Reading a Helical Face: Rounds of Mutation on a Minibinder for an Hpt Domain

Let me start with a phenylalanine. It is the only aromatic residue among the target residues at this site, and it sits in a helical stretch full of leucines, with a small alanine from a later helical stretch close by. Around that greasy patch runs a rim of glutamates and glutamines. Any binder that settles here has to satisfy both.

The target is an Hpt domain-containing protein from an unclassified Psychrosphaera; domains of this family pass phosphoryl groups along through a histidine. Every structure and every binding effect I describe is inferred by computation, and none of it has been observed at the bench.

Target sequence: MMGEETLLKELLALFIEQTRLEIEGLFELLEQKDFIQISHVCHALKGAASNIGANKLNAICFKLELASGSTDISNCLELMQELNDEYVAFKSAIEHELK

The binder is a helical minibinder of 86 residues.

Starting design: SIFEELFSSGDAKEYFKVMKEILDSLIKKLEKIGDEELAKYVKKIRKVVELFEAMADDLGPDFVESIFNFLHNIVLSNIERVEKLQ

Predicted structure:
Amino acid sequence: MMGEETLLKELLALFIEQTRLEIEGLFELLEQKDFIQISHVCHALKGAASNIGANKLNAICFKLELASGSTDISNCLELMQELNDEYVAFKSAIEHELK
Amino acid sequence: SIFEELFSSGDAKEYFKVMKEILDSLIKKLEKIGDEELAKYVKKIRKVVELFEAMADDLGPDFVESIFNFLHNIVLSNIERVEKLQ
């Protein structure tokens, strides 16, 4: 019971930091026009968001994965900005709960 | 899933050992590079893997599979990240 709650809190903390790093990486990959790697990162983030129940983040990752497959630079940038905005909102909500 | 097969066969213990060895290797590389912030994060990953390993038998199988996939993907992502820093 108590150990399960502790594990969940630690998993959420990992998700928050991992997602921050992945979003920073996505912006860099777009500058390099590395759409194959963008697709791989989006696929992993989509899976991670699904596992933690972060449905809004999951939906944006899905759209970004599709946009990377069509090499649509403008759409990728717009979705990466949307992803970052939703991440900030998610992080704020989780940090408020963890206190 | 491949995780269910590992746990059913008793191979999960060896898998966790390898995962922890990988994380220890990443931590050493990051400390050598001098990236203390990422090293601190990977140390946290390692501690959460240890906590999960200790609790796995007490969790429901759906939770175990979900957490395993989550941690497995985080480890893979950080292998790639550290490789790019070298």

The phenylalanine is the target's Phe15. The binder meets it with helix 4, while helix 3 runs over the target's Leu7, Glu10, Leu14 and Gln18. In each round, mutations go into the best design so far, which I call the parent. A variant predicted to be better becomes the next parent; otherwise the parent stays.

Round one puts two mutations into helix 4: Phe70 to Leu and Leu71 to His. In the parent, Phe70 touches the target's Leu11, Leu14, Phe15 and Ala48, and Leu71 touches Leu11. The binder bearing this pair is predicted to underperform the parent by a wide margin, so the parent stays. The model finds no placement it trusts, so there are no new contacts to read. A likely reason is that the greasy patch loses an aromatic ring and gains a polar histidine, though the two effects can't be separated.

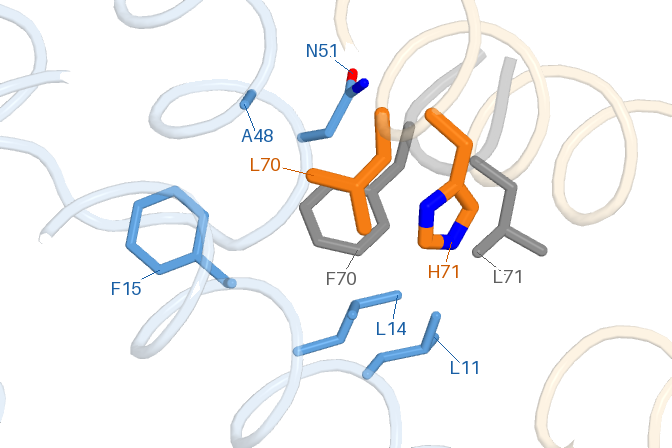
Close-up of Phe70 to Leu and Leu71 to His, old side chains gray and new ones orange, with the target's Leu11, Leu14, Phe15, Ala48 and Asn51 in blue. Dashes in these pictures mark polar contacts in a single prediction; the discussion ignores those that don't recur across predictions.

Round two has four mutations: Tyr41 to Val, Ser66 to Thr, Phe70 to Tyr and Ser77 to Gln. Tyr41, on helix 3, hydrogen-bonds to Gln18 and to the backbone of Leu14 and Gln18, and lies against Leu14, Glu17, Gln18 and Leu21. Ser66 only grazes Asn51, and Ser77 hydrogen-bonds to Gln18 and Glu22. Engineered into the parent, this set is predicted to loosen binding greatly, and it is dropped. Tyr70 gains a hydrogen bond to the backbone of Phe15 but loses Leu14; Thr66 now rests on Asn51, and Gln77 keeps Gln18. Val41 keeps only Leu21. Valine's side chain can't hydrogen-bond, which probably hurts.

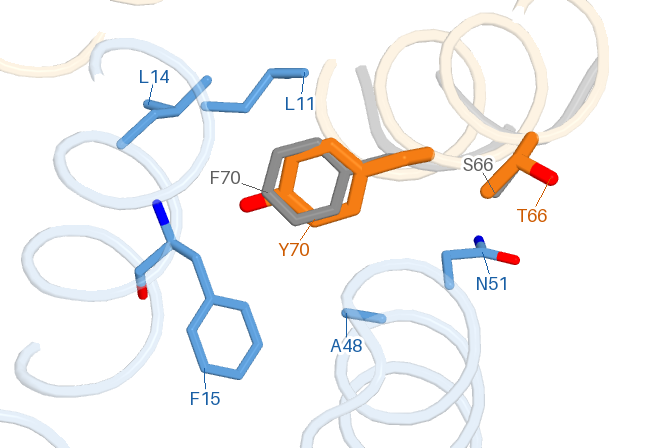
Close-up of Phe70 to Tyr and Ser66 to Thr, with the target's Leu11, Leu14, Phe15, Ala48 and Asn51.

Round three pairs Leu51 to Lys with Arg81 to Ile. Leu51 rests on the target's Thr6 and Leu7; Arg81 lies against Leu21 and forms a salt bridge with Glu22. The modelled complex suggests that the pair leaves binding about where it was, and the parent stays. Lys51 keeps Leu7 and forms a salt bridge with Glu10, while Ile81 merely grazes Gln18. Perhaps the charge pair gained at Glu10 offsets the one lost at Glu22.

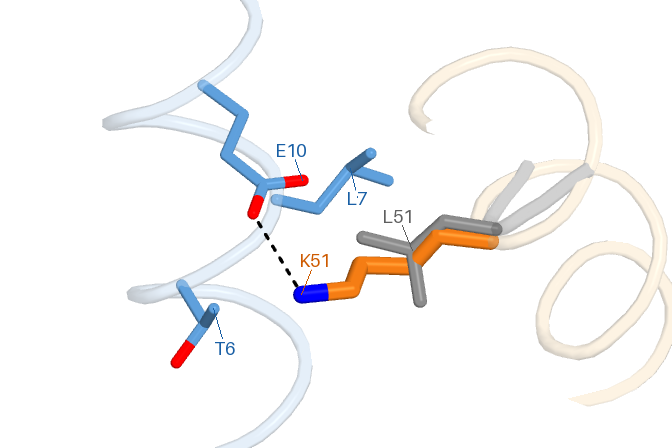
Close-up of Leu51 to Lys, with the target's Thr6, Leu7 and Glu10.

Round four brings Tyr41 to Asn, Phe52 to Glu, Arg81 to Lys and Lys84 to His. We've met Tyr41 and Arg81; Phe52 rests on Leu7, and Lys84 only brushes Leu29 and Gln37. Under this variant, interaction with the target is predicted to be strongly disfavoured, and the parent stands. Asn41 still hydrogen-bonds to Gln18 and touches Leu21, but the rest of the tyrosine's contacts are gone. Glu52 barely reaches Leu7, Lys81 keeps the salt bridge with Glu22, and His84 settles on Gln37. A charged glutamate is a poor partner for a leucine, which may be part of the trouble.

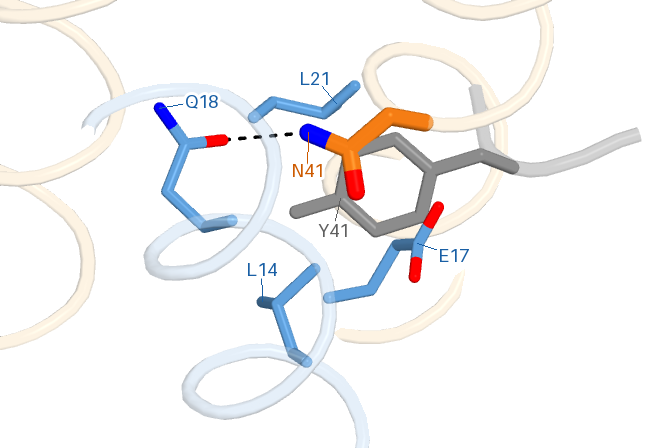
Close-up of Tyr41 to Asn, with the target's Leu14, Glu17, Gln18 and Leu21.

Round five reshuffles greasy and aromatic residues: Leu38 to Trp, Leu51 to Phe, Phe52 to Leu and Phe63 to Tyr. Leu38 grazes Leu21, Leu51 covers Thr6 and Leu7, Phe52 covers Leu7, and Phe63 grazes Glu4. Together these mutations are predicted to render the binder far less potent, and none is kept. Phe51 now meets Glu10 instead of Thr6 and Leu7, Leu52 hardly reaches Leu7, and Trp38 finds no steady partner. Tyr63 does gain Glu4. The weakened greasy contact at Leu7 is a plausible cause.

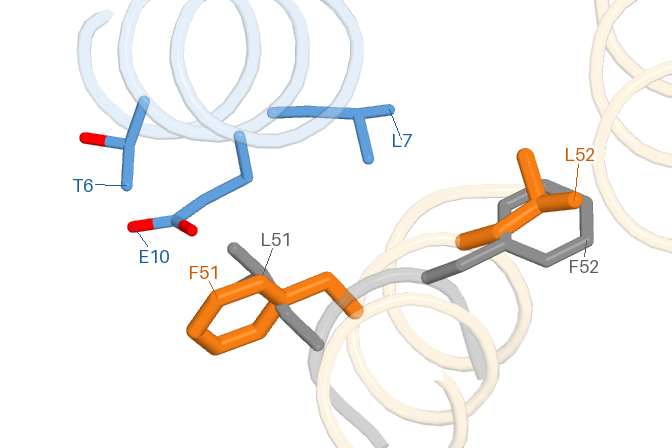
Close-up of Leu51 to Phe and Phe52 to Leu, with the target's Thr6, Leu7 and Glu10.

Round six tries Lys44 to Arg, Val48 to Lys, Leu51 to Phe and Glu80 to Arg. Lys44 forms a salt bridge with Glu10 and touches Leu14; Val48 touches the same two residues; Leu51 sits on Thr6 and Leu7; Glu80 hydrogen-bonds to Gln37. The binder bearing all four is predicted to fall far short of the parent, which remains. Yet Arg44 pairs with Glu17, Lys48 pairs with Glu10, Phe51 touches Leu7 and Glu10, and Arg80 rests on His40. Tyr41 loses its hydrogen bond to the backbone of Leu14, but that hardly accounts for so large a drop. The contacts leave this one unexplained.

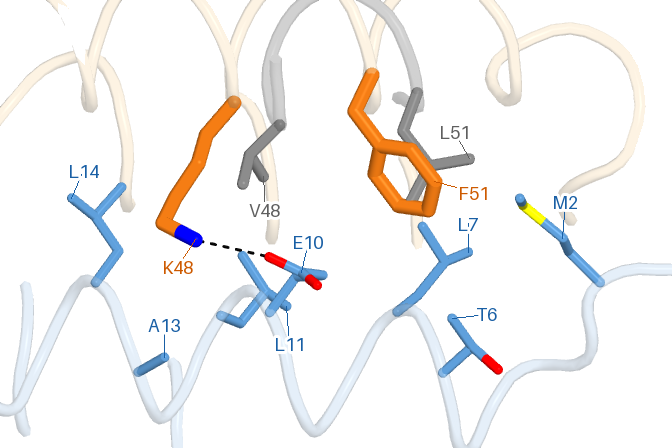
Close-up of Val48 to Lys and Leu51 to Phe, with the target's Met2, Thr6, Leu7, Glu10, Leu11, Ala13 and Leu14.

Round seven combines Val48 to Thr, Glu80 to Arg, Arg81 to Ile and Lys84 to Arg. The old residues touch what they did before: Val48 on Glu10 and Leu14, Glu80 on Gln37, Arg81 on Leu21 and Glu22, Lys84 just grazing Leu29 and Gln37. Engineered into the parent, this set is predicted to tighten binding. All four mutations carry forward in a new parent. Thr48 keeps Leu14, Arg84 rests on Leu29, and Arg80 forms a salt bridge with Glu22 while Ile81 only grazes it. It looks as if position 80 takes over the charge pairing that 81 gives up, though no single mutation can claim the gain.

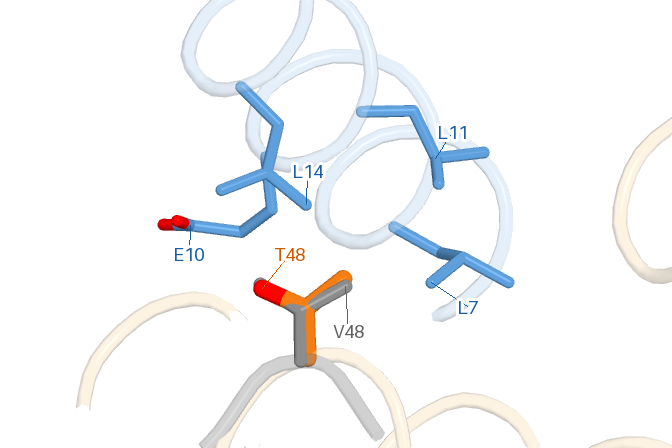
Close-up of Val48 to Thr, with the target's Leu7, Glu10, Leu11 and Leu14.

Round eight changes helix 3 twice: Ile45 to Phe and Met55 to Gln. Ile45 touches Leu14, and Met55 covers Gly3, Glu4 and Leu7. The modelled complex suggests plainly weaker binding, so the parent stays. Phe45 still touches Leu14. Gln55 hydrogen-bonds to the backbone of Gly3 and Glu4 but lets go of Leu7, and Tyr41, Lys44 and Thr48 each lose a contact at Leu14. Perhaps the polar glutamine doesn't repay the greasy contact it gives up.

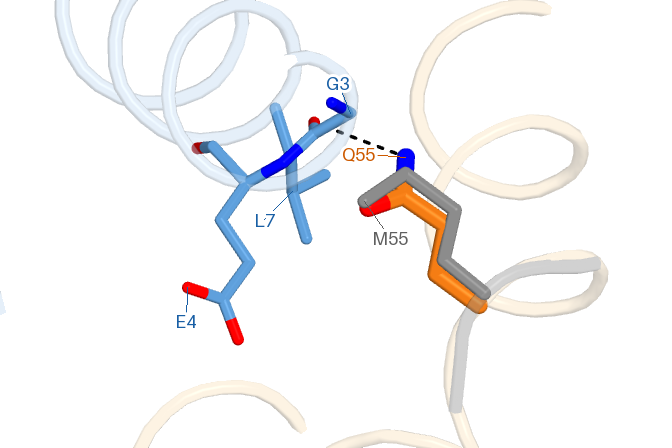
Close-up of Met55 to Gln, with the target's Gly3, Glu4 and Leu7.

Round nine makes four mutations: Met55 to Thr, Phe70 to Lys, Leu71 to Trp and Asn73 to His. Met55 covers Gly3, Glu4 and Leu7. Phe70 in this parent also reaches Asn51 and Ile52, Leu71 sits on Leu11, and Asn73 grazes Gly47, Ala48 and Asn51. Under this variant, interaction with the target is predicted to be heavily disfavoured, and the parent holds. No trustworthy placement emerges. Putting a charged lysine where Phe70 meets leucines and Phe15 is the likeliest fault, but three other changes came with it.

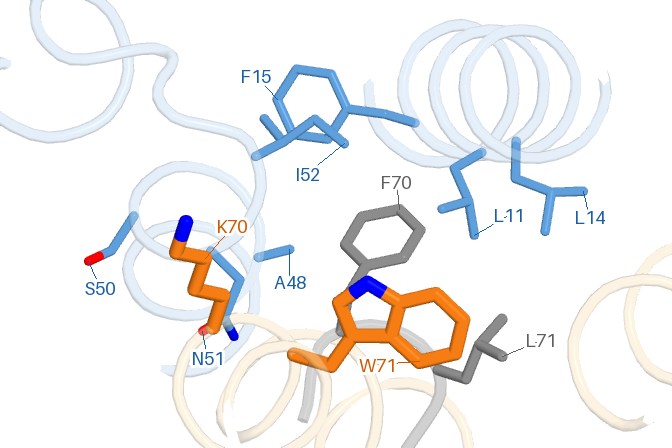
Close-up of Phe70 to Lys and Leu71 to Trp, the variant laid onto the earlier design's pose, with the target's Leu11, Leu14, Phe15, Ala48, Ser50, Asn51 and Ile52.

Round ten is gentler: Met55 to Leu and Asp58 to Asn. Met55 has its usual three partners, and Asp58 has no steady contact with the target. The pair is predicted to render the binder neither clearly more nor clearly less potent, and the parent is retained. Leu55 keeps Gly3 and Leu7 but drops Glu4; Asn58 still touches nothing steadily. One greasy side chain seems able to stand in for another here.

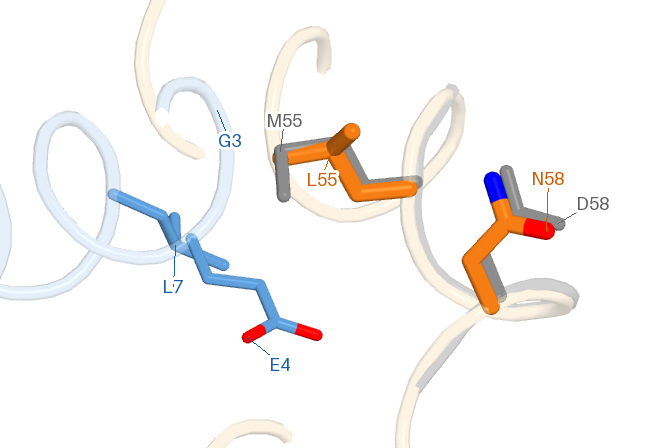
Close-up of Met55 to Leu and Asp58 to Asn, with the target's Gly3, Glu4 and Leu7.

Round eleven has Phe52 to Met, Met55 to His, Ile74 to Asn and Arg84 to Val. Phe52 rests on Leu7, Met55 on Gly3, Glu4 and Leu7, Ile74 on Gln18, and Arg84 on Leu29. The binder bearing these four is predicted to do far worse than the parent, and they are set aside. The model can't place the variant with confidence. Two greasy residues have turned polar, which may well matter, but the blame can't be divided.

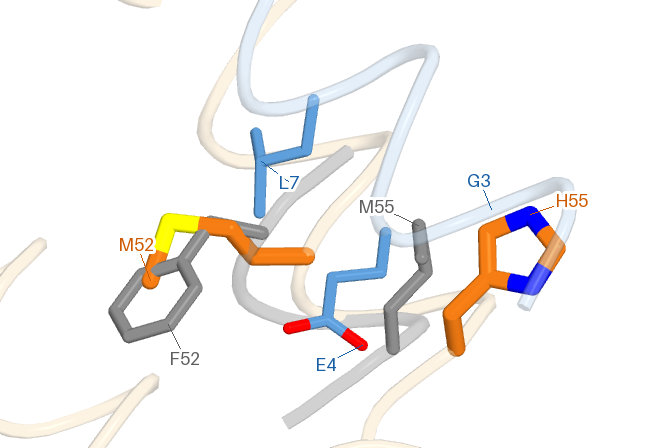
Close-up of Met55 to His and Phe52 to Met, with the target's Gly3, Glu4 and Leu7.

Round twelve returns to Leu51 to Phe, now with Phe63 to Ala. Leu51 touches Leu7 in this parent, and Phe63 touches Glu4 and Leu8. Engineered into the parent, the two together are predicted to leave binding roughly unchanged, so the parent stays. Phe51 spreads over Gly3, Thr6 and Leu7, while Ala63 reaches nothing steadily. The larger ring at 51 may make up for the one removed at 63.

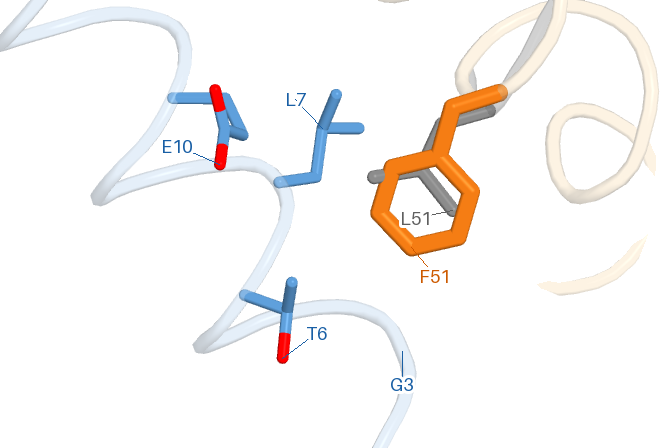
Close-up of Leu51 to Phe, with the target's Gly3, Thr6, Leu7 and Glu10.

Round thirteen brings Leu51 to Ile, Ser66 to Thr, Ile74 to Trp and Ser77 to Asn. Leu51 rests on Leu7, Ile74 on Gln18, and the two serines only graze the target, Ser66 at Asn51 and Ser77 at Gln18, Glu22 and Ala44. The modelled complex suggests a large loss of binding, and the parent is unchanged. Again no reliable placement appears, so I can't say which mutation does the damage.

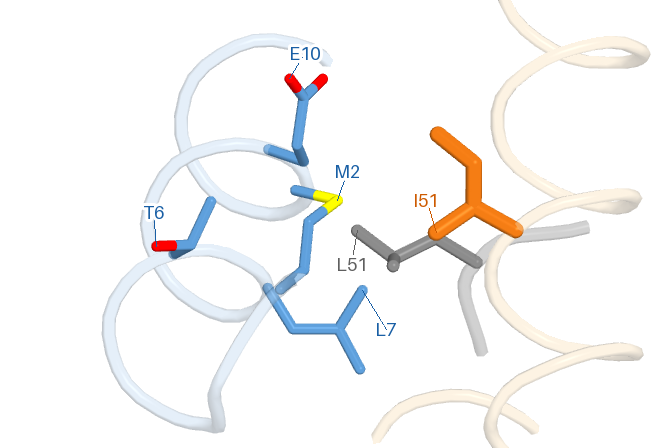
Close-up of Leu51 to Ile, with the target's Met2, Thr6, Leu7 and Glu10.

Round fourteen has Lys44 to Ile, Met55 to Tyr, Ile67 to Thr and Ile74 to Asn. Lys44 touches Leu14, Met55 covers Gly3, Glu4 and Leu7, Ile67 sits on Leu11, and Ile74 on Gln18. Interaction with the target is predicted to be much less favoured with this variant, and the parent stands. No dependable placement comes out. Two greasy residues on helix 4 have become polar, a reasonable suspect but not a proven one.

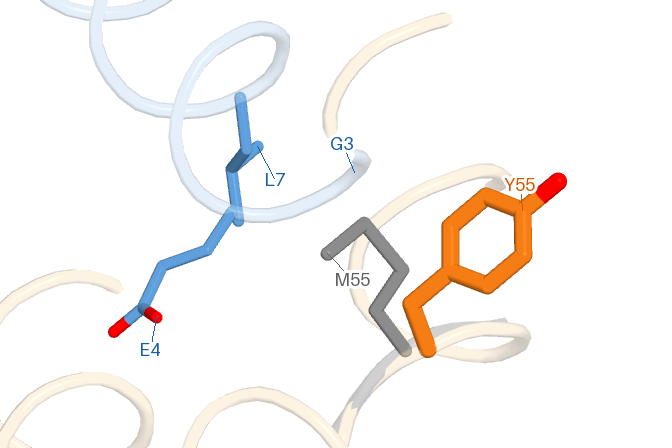
Close-up of Met55 to Tyr, the variant laid onto the earlier design's pose, with the target's Gly3, Glu4 and Leu7.

Round fifteen pairs Met55 to Asn with Ser77 to Tyr. Met55 has its three partners, and Ser77 grazes Gln18, Glu22 and Ala44. This pair is predicted to render the binder less potent, and the parent remains. Tyr77 does well on paper, with a hydrogen bond to the backbone of Leu21 and contact with Glu22 and Val41. Asn55, though, keeps only Gly3, and Tyr41 loses its hydrogen bond to the backbone of Leu14. Polar asparagine giving up Leu7 is a likely part of the cost.

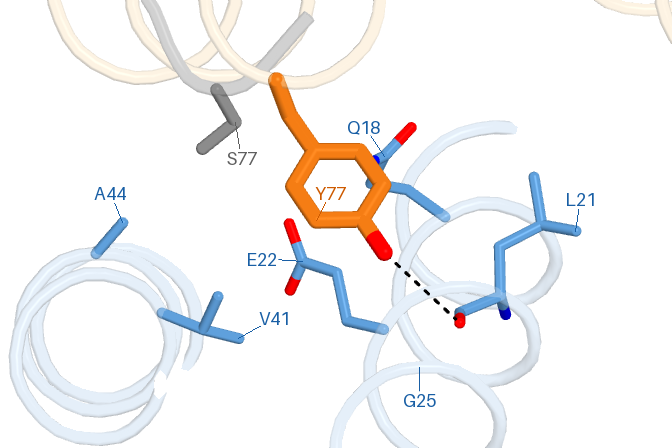
Close-up of Ser77 to Tyr, with the target's Gln18, Leu21, Glu22, Gly25, Val41 and Ala44.

Round sixteen makes two mutations on helix 4: Asn73 to Glu and Ile74 to Leu. Asn73 grazes Gly47, Ala48 and Asn51, and Ile74 rests on Gln18. The binder bearing both is predicted to outperform the parent. Glu73 and Leu74 carry forward, joining Thr48, Arg80, Ile81 and Arg84. Leu74 now touches Leu14 as well as Gln18, Thr48 picks up Leu11, and Glu73 only grazes Ala44. The added greasy contact at Leu14 is the likelier source of the gain, though the pair was never split.

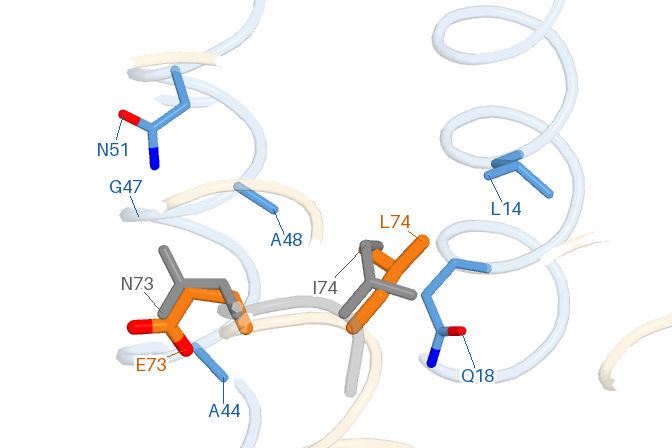
Close-up of Ile74 to Leu and Asn73 to Glu, with the target's Leu14, Gln18, Ala44, Gly47, Ala48 and Asn51.

Round seventeen tries Thr48 to Glu, Leu59 to Met, Glu73 to Asp and Asn78 to Met. Thr48 touches Leu11 and Leu14, Leu59 touches Glu4, Glu73 grazes Ala44, and Asn78 hydrogen-bonds to Gln18. Engineered into the parent, the four are predicted to loosen binding severely, and the parent stays. Met59 adds Leu7, but Met78 loses the hydrogen bond to Gln18, and Glu48 sits close to the target's Glu10. Two negative charges side by side should repel, a probable contributor.

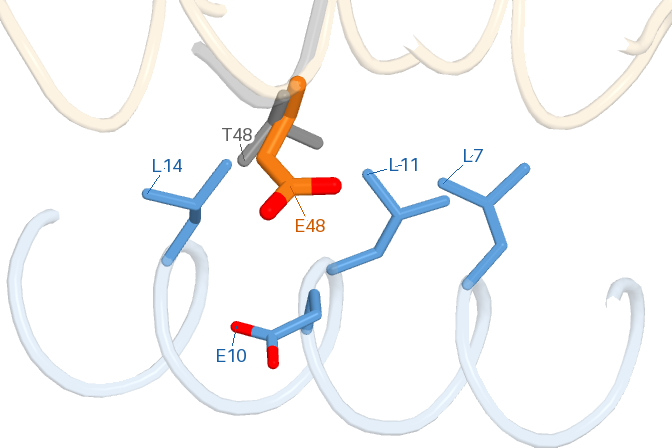
Close-up of Thr48 to Glu, with the target's Leu7, Glu10, Leu11 and Leu14.

Round eighteen has Lys44 to Ser, Phe70 to Ile, Arg80 to Lys and Arg84 to Lys. Lys44 grazes Leu14, and Phe70 touches Leu11, Leu14, Phe15, Ala48 and Ile52. Arg80 forms a salt bridge with Glu22 and rests on Val41, and Arg84 rests on Leu29. The modelled complex suggests weaker binding than the parent's, which therefore stays. Ile70 touches only Asn51, Lys80 has no steady partner, and Lys84 hydrogen-bonds to Gln37. Losing the aromatic ring and the salt bridge together probably explains much of it.

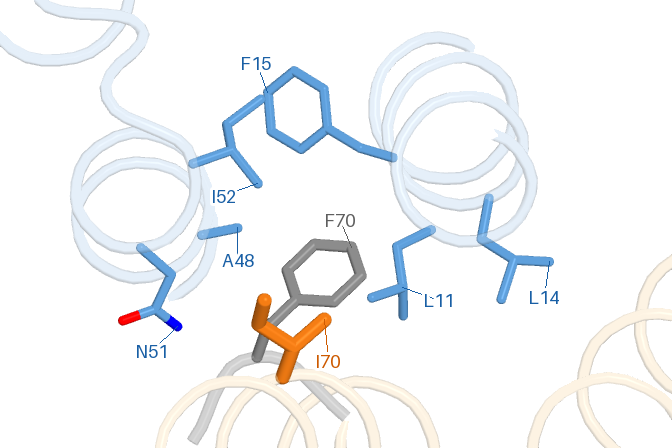
Close-up of Phe70 to Ile, with the target's Leu11, Leu14, Phe15, Ala48, Asn51 and Ile52.

So the best design is the parent that came out of round sixteen. It differs from the start by Val48 to Thr, Asn73 to Glu, Ile74 to Leu, Glu80 to Arg, Arg81 to Ile and Lys84 to Arg, and it is predicted to bind better than the start.

Final design: SIFEELFSSGDAKEYFKVMKEILDSLIKKLEKIGDEELAKYVKKIRKTVELFEAMADDLGPDFVESIFNFLHELVLSNIRIVERLQ

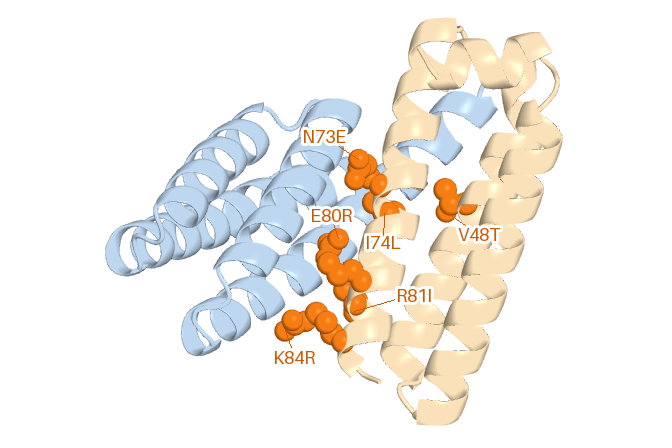
The whole final complex, target pale blue and binder pale orange, with the side chains that differ from the start as orange spheres.

What does this target want from a binder? The predictions favor a large, greasy aromatic at position 70, against Leu11, Leu14, Phe15 and Ala48: leucine, isoleucine, tyrosine and lysine all came in losing sets, though never alone. They favor Tyr41 for its reach across Leu14, Gln18 and Leu21, and Phe52 over Leu7. At 55 they favor methionine, with leucine a fair substitute; every polar replacement there sat in a losing set. Position 51 is more forgiving, since lysine and phenylalanine each appear in a variant that holds level.

At 74, leucine looks best, and asparagine and tryptophan are best avoided. At 48, a small uncharged residue is the safer choice, since lysine and glutamate both came in sets that did far worse. Near Glu22, an arginine at 80 seems useful, and 81 can then be isoleucine. Arginine also suits 84, beside Leu29. Above all, keep polar and charged side chains off the leucines, and negative ones away from Glu10. Most of these mutations travelled in company, so treat each lesson as a strong hint and test it alone.